# Substitutions in a nanobody against a Micromonospora STAS domain

The target, a STAS domain-containing protein from an unclassified Micromonospora (possibly one domain of it): MTFTIVTSGEDPSVLLLDGELDLATLPQLNDRVDRLVEVGRTRILLDLSGLSFCDSTGLGGFVRGNNLCTDAGGWLRVVGANGGVARVLAATGLDRFLAPEPQGARPTGDRAGDDGAGGNPS

The starting nanobody: QVQLVETGGGLVQAGGSLRLSCVASGGTSSIILVGWFRQAPGKERDFVAGIISRGGNTYYQDSVKGRFTISRDNAKNTVYLQMNSLKPEDTAVYYCKANLRASSSSYDYDAVWGRGTLVTVSS

The site is mostly helical. One stretch of the target presents acidic Asp34 and Glu38 beside Val37, and another runs from Gly60 through Arg64, Leu68 and Asp71 to Ala72. At the start, the nanobody's CDR1 lies against the nonpolar side chains, CDR2 meets the helix ends, and CDR3 forms salt bridges with target Glu38 and Asp71.

All structures and outcomes here are model predictions, untested by experiment. Numbering is sequential along each chain and follows no antibody scheme.

## Round 1: N99G and D108E

With N99G and D108E in CDR3, the design ranks far higher than the start, and both substitutions are carried forward. Binder Asn99 rests against target Leu68 and hydrogen-bonds to Asp71, whereas glycine makes no steady contact. Position 108 only grazes target Arg64 with either side chain.

The pose shifts: binder Gly55 gains a backbone hydrogen bond with target Glu38, binder Tyr59 moves its hydrogen bond from the backbone of target Ala72 to that of Asp71, and binder Leu100 loses its bond to target Arg64. Removing a side chain may let the nanobody settle better, but neither substitution can be credited alone.

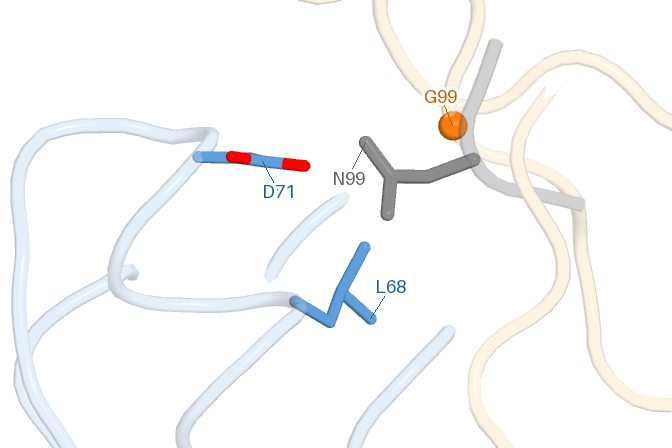
N99G near target Leu68 and Asp71, with the old side chain gray, the new residue orange and the target's residues blue. Only one of the repeated predictions is pictured each time, with dashes for its possible hydrogen bonds; a bond that most other predictions lack is treated as absent in the text.

## Round 2: L33F

L33F in CDR1 ranks higher and becomes the best design so far. The leucine contacts target Asp71 and Ala72, while phenylalanine lies against Leu68 and Asp71. Its broader ring plausibly covers the nonpolar Leu68 better.

As the pose shifts, binder Arg54 gains a backbone hydrogen bond with target Glu38, and binder Glu108 bonds to target Asn67. Binder Ile52 trades contact with target Val37 for Gly40.

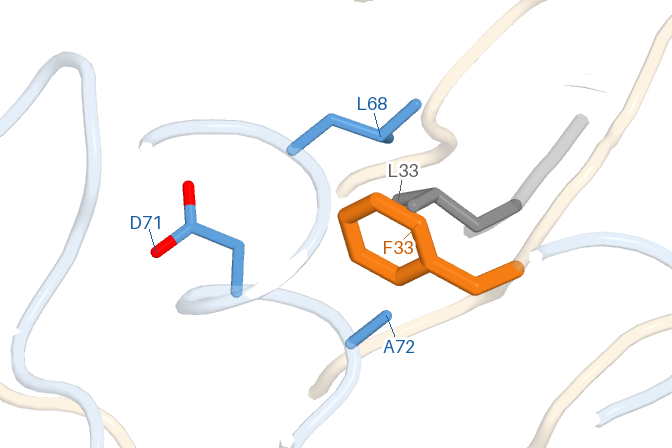
L33F beside target Leu68, Asp71 and Ala72.

## Round 3: R101K and A102K

R101K and A102K put two lysines in CDR3, and the result ranks far lower than the best design so far. Binder Arg101 lies along target Asp34 and forms a salt bridge with Glu38, while the backbone of binder Ala102 hydrogen-bonds to Asp34. The variant cannot be placed reliably. Lysine keeps arginine's charge, so the cost may lie in its different geometry, or in added bulk at 102.

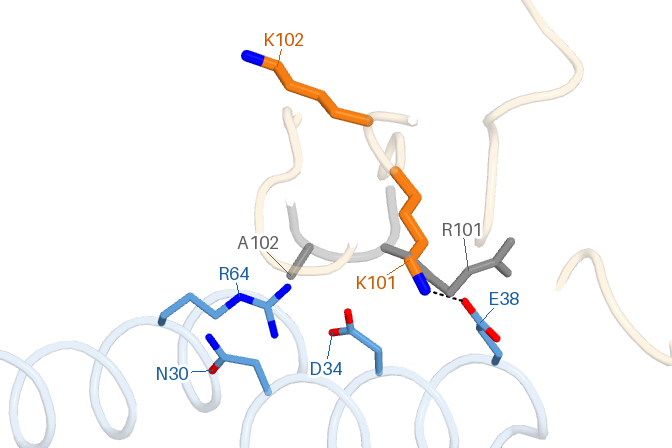
R101K and A102K with target Asn30, Asp34, Glu38 and Arg64.

## Round 4: G55F and Y107V

Pairing G55F in CDR2 with Y107V in CDR3 ranks far lower, and neither is kept. Binder Phe55 contacts target Val39 in place of glycine's backbone bond with Glu38. Binder Tyr107 touches target Gly60 and bonds to the backbone of Ser56, whereas valine meets Leu26 in a shifted pose. Both positions exchange a hydrogen bond for nonpolar contact, apparently a poor trade overall.

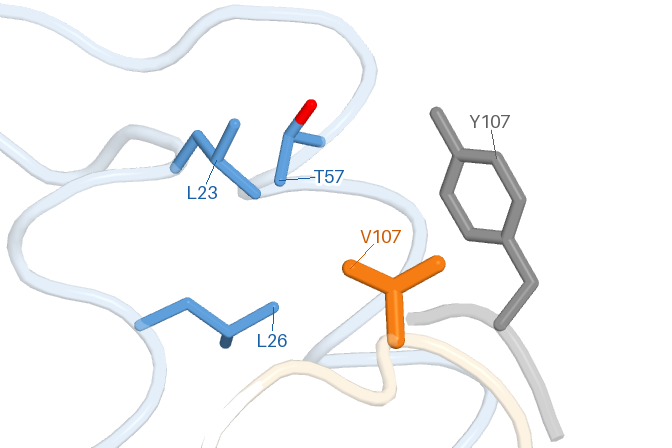
Y107V near target Leu23, Leu26 and Thr57, with the old binder laid onto the new pose.

## Round 5: Y109R

The CDR3 substitution Y109R ranks far lower and is dropped. The tyrosine spreads across target Arg64, Asn67, Leu68 and Asp71, hydrogen-bonding to the last. With arginine, no dependable binding arrangement emerges. Although arginine could in principle pair with Asp71, it lacks the aromatic ring and may be repelled by Arg64.

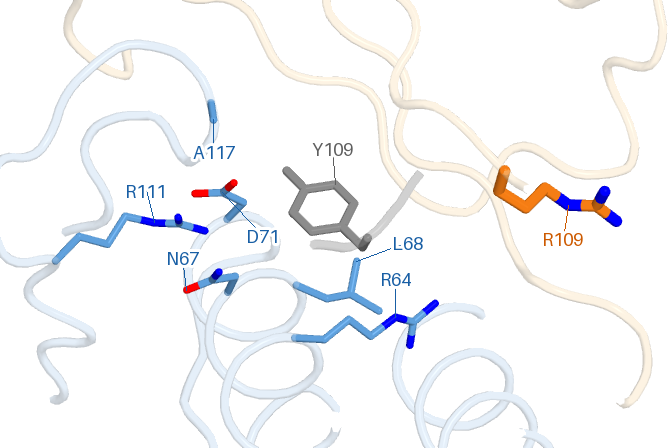
Y109R laid onto the earlier pose, near target Arg64, Asn67, Leu68 and Asp71.

## Round 6: A102V and E108Y

Changing CDR3 with A102V and E108Y gives a design that ranks far lower. Beforehand, the backbone of binder Ala102 bonds to target Asp34, and binder Glu108 bonds to target Asn67. Afterwards, the nanobody's placement is uncertain. Branched valine could distort the loop, or tyrosine could fail to replace glutamate's bond, and the pair cannot tell us which.

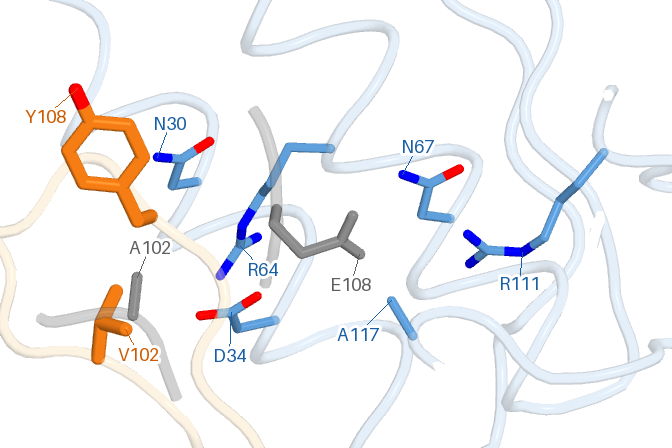
A102V and E108Y laid onto the earlier pose, near target Asn30, Asp34, Arg64 and Asn67.

## Round 7: R54K and A102V

R54K in CDR2, combined with A102V in CDR3, ranks far lower. Binder Arg54 holds target Glu38 through both a salt bridge and a backbone hydrogen bond, and also touches Val39. The variant adopts a different pose, where Lys54 merely brushes target Ser56 and Thr57 and binder Val102 has no lasting contact. Disturbing the links to target Asp34 and Glu38 together may release that helix.

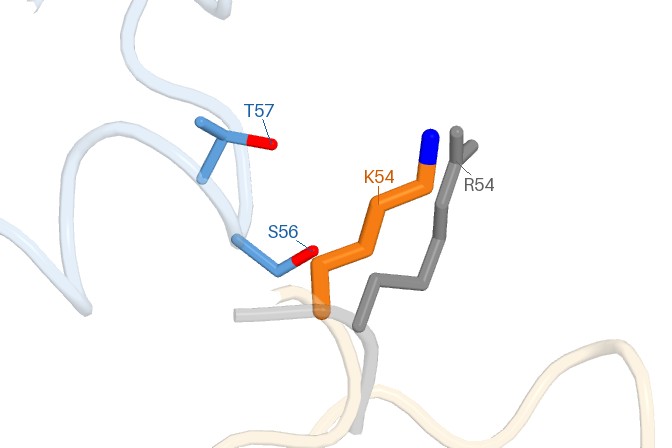
R54K near target Ser56 and Thr57, with the old binder laid onto the new pose.

## Round 8: F33R and A102K

The design carrying F33R in CDR1 and A102K in CDR3 ranks far lower. Binder Phe33 covers target Leu68 and Asp71, and binder Ala102 bonds to target Asp34, but the variant's contacts are too uncertain to read. A charged group probably suits Leu68 less well than a ring does, though the lysine could also be responsible.

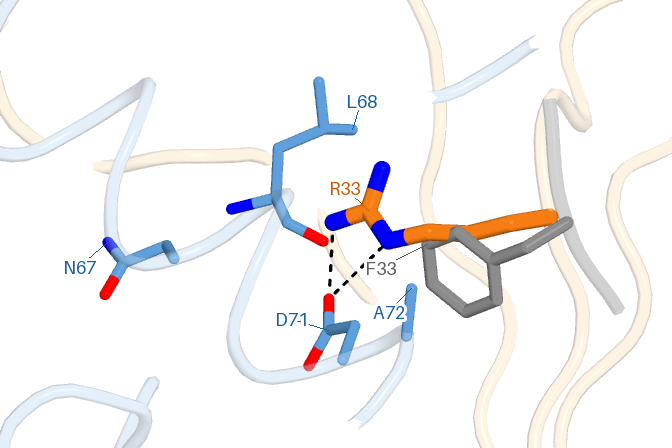
F33R with target Asn67, Leu68, Asp71 and Ala72.

## Round 9: G55N

G55N in CDR2 ranks lower, leaving the best design so far unchanged. Glycine's backbone bond with target Glu38 gives way to a hydrogen bond from asparagine to the backbone of Val39. Nearby, binder Ile52 loses contact with target Glu38 and Gly40. The new bond seems not to repay the disturbance to the loop.

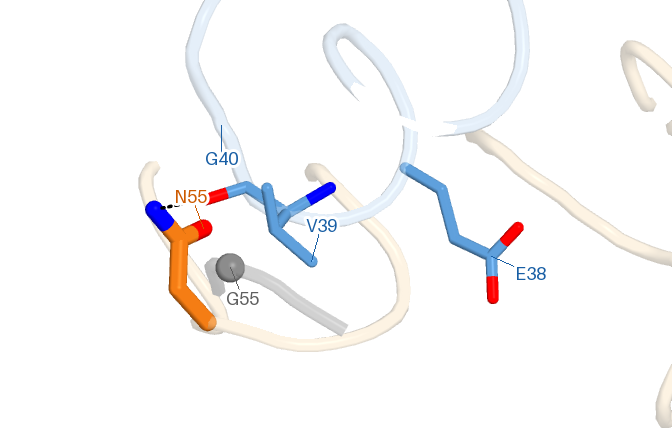
G55N beside target Glu38, Val39 and Gly40.

## Round 10: K97R

With K97R at the base of CDR3, the design ranks far lower. The lysine forms a salt bridge with target Asp71, while the arginine variant finds no convincing position on the target. Charge is conserved, which suggests that the larger, flat guanidinium group fits poorly where lysine's compact amine sits.

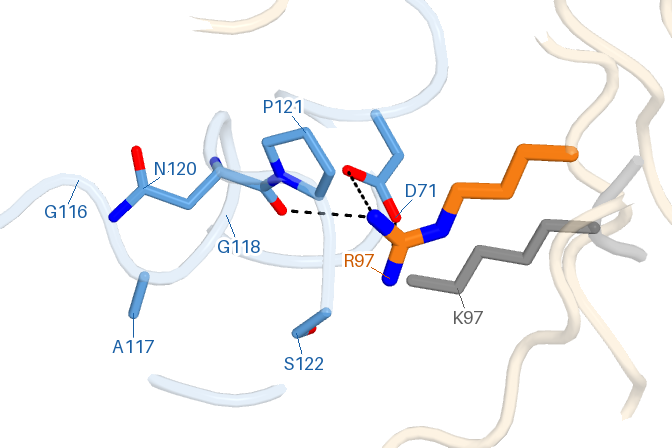
K97R with target Asp71, Ala117, Asn120 and Pro121.

## Round 11: I52W

Enlarging a CDR2 side chain through I52W ranks far lower. Isoleucine contacts target Glu38, Gly40, Thr42 and Ala72. Tryptophan keeps these and adds Val37, including a hydrogen bond to its backbone.

However, the pose shifts. Despite other gains, binder Gly55 and Tyr59 lose their bonds to the backbones of target Glu38 and Asp71, and binder Ile32 leaves target Val37. The large ring appears to win its contacts at its neighbours' expense.

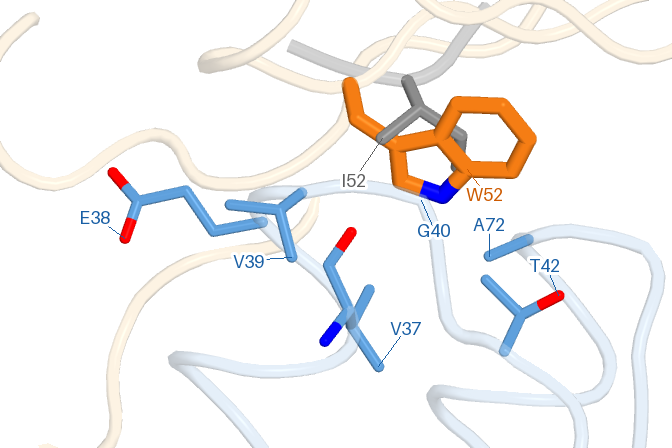
I52W among target Val37, Glu38, Gly40, Thr42 and Ala72.

## Round 12: G55F

On its own, G55F ranks lower than the best design so far. Phenylalanine again touches target Val39 in place of glycine's backbone bond with Glu38, and binder Ile32 loses target Val37. Polar and aromatic replacements both forfeit that bond, so glycine probably permits a backbone shape or close approach that they do not. The steeper fall in round 4 suggests that Y107V adds its own cost there.

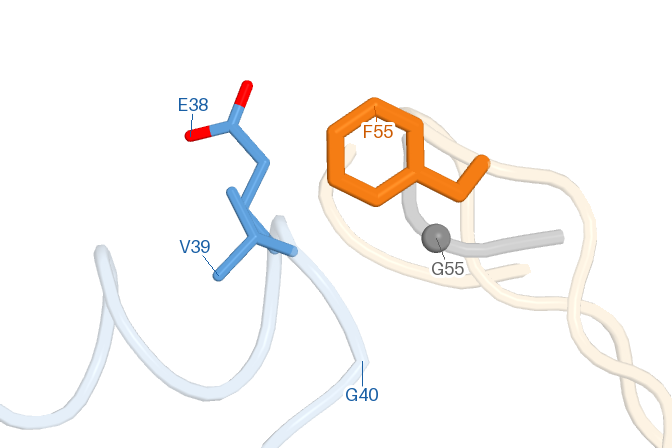
G55F beside target Glu38, Val39 and Gly40.

## Round 13: K97S

K97S shortens a CDR3 side chain, and the variant ranks far lower. Uncharged serine cannot reproduce lysine's salt bridge with target Asp71, and the modelled complex is unreliable. Taken with K97R, this suggests that the position depends on both the charge and the shape of lysine.

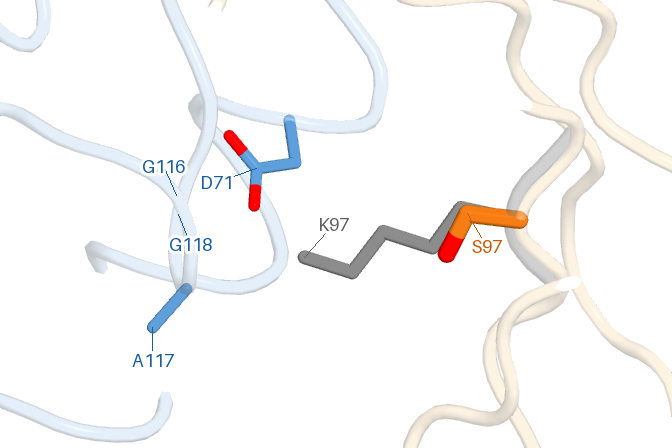
K97S laid onto the earlier pose, near target Asp71, Gly116, Ala117 and Gly118.

## Round 14: L100K and A102N

Together, L100K and A102N in CDR3 rank far lower. Binder Leu100 only skims target Arg64, while binder Ala102 supplies the backbone bond to target Asp34. The variant has no well-defined placement. Lysine near Arg64 may be repelled, or asparagine may crowd the approach to Asp34.

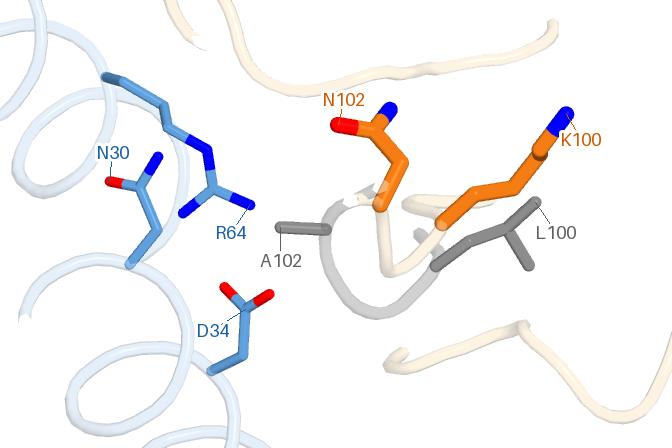
L100K and A102N with target Asn30, Asp34 and Arg64.

## Round 15: I32N and S106M

I32N in CDR1 and S106M in CDR3 yield a design that ranks far lower. Binder Ile32 spans both helices, touching target Asp34, Val37, Glu38 and Leu68. Binder Ser106 has only glancing contact with target Leu26, Gly60, Gly61 and Arg64. No trustworthy pose emerges for the variant. Losing the nonpolar bridge is a plausible cause, although methionine's bulk may contribute.

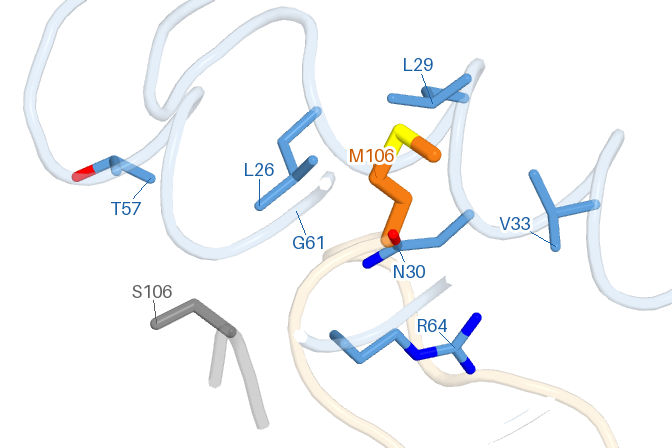
S106M laid onto the earlier pose, near target Leu26, Asn30, Gly61 and Arg64.

## The resulting design

The best design overall comes from round 2 and carries L33F, N99G and D108E. It ranks far higher than the start, and its interface is predicted with confidence.

Its sequence: QVQLVETGGGLVQAGGSLRLSCVASGGTSSIIFVGWFRQAPGKERDFVAGIISRGGNTYYQDSVKGRFTISRDNAKNTVYLQMNSLKPEDTAVYYCKAGLRASSSSYEYDAVWGRGTLVTVSS

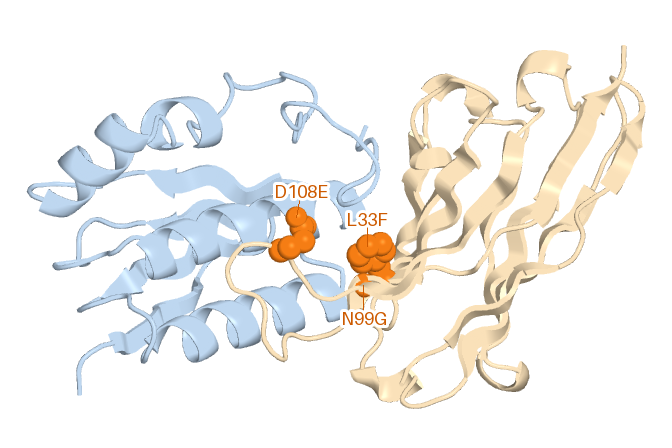
The whole final complex, with the target pale blue, the binder pale orange and the side chains that differ from the start as orange spheres.

## What this target wants from a binder

The predictions favor nonpolar cover for target Leu68, supplied by binder Ile32 and the aromatic rings of Phe33 and Tyr109. Around it, they favor specific positive partners for the target's acids: binder Lys97 for Asp71, and binder Arg54 and Arg101 for Glu38. Binder Gly99 and Glu108 are favored as a pair.

In CDR2, the preferred arrangement has medium-sized Ile52, glycine at 55 for the backbone bond with target Glu38, and Tyr59 reaching the backbone of target Asp71. Binder Tyr107 also seems worth keeping for its bond to target Ser56.

The predictions argue against tryptophan at 52, asparagine or phenylalanine at 55, arginine or serine at 97, and arginine at 109. Every design that enlarges binder Ala102 ranks far lower, but each carries a second substitution, so keeping it small is a precaution. On this surface, neither extra contacts nor a conserved charge ensures better predicted binding.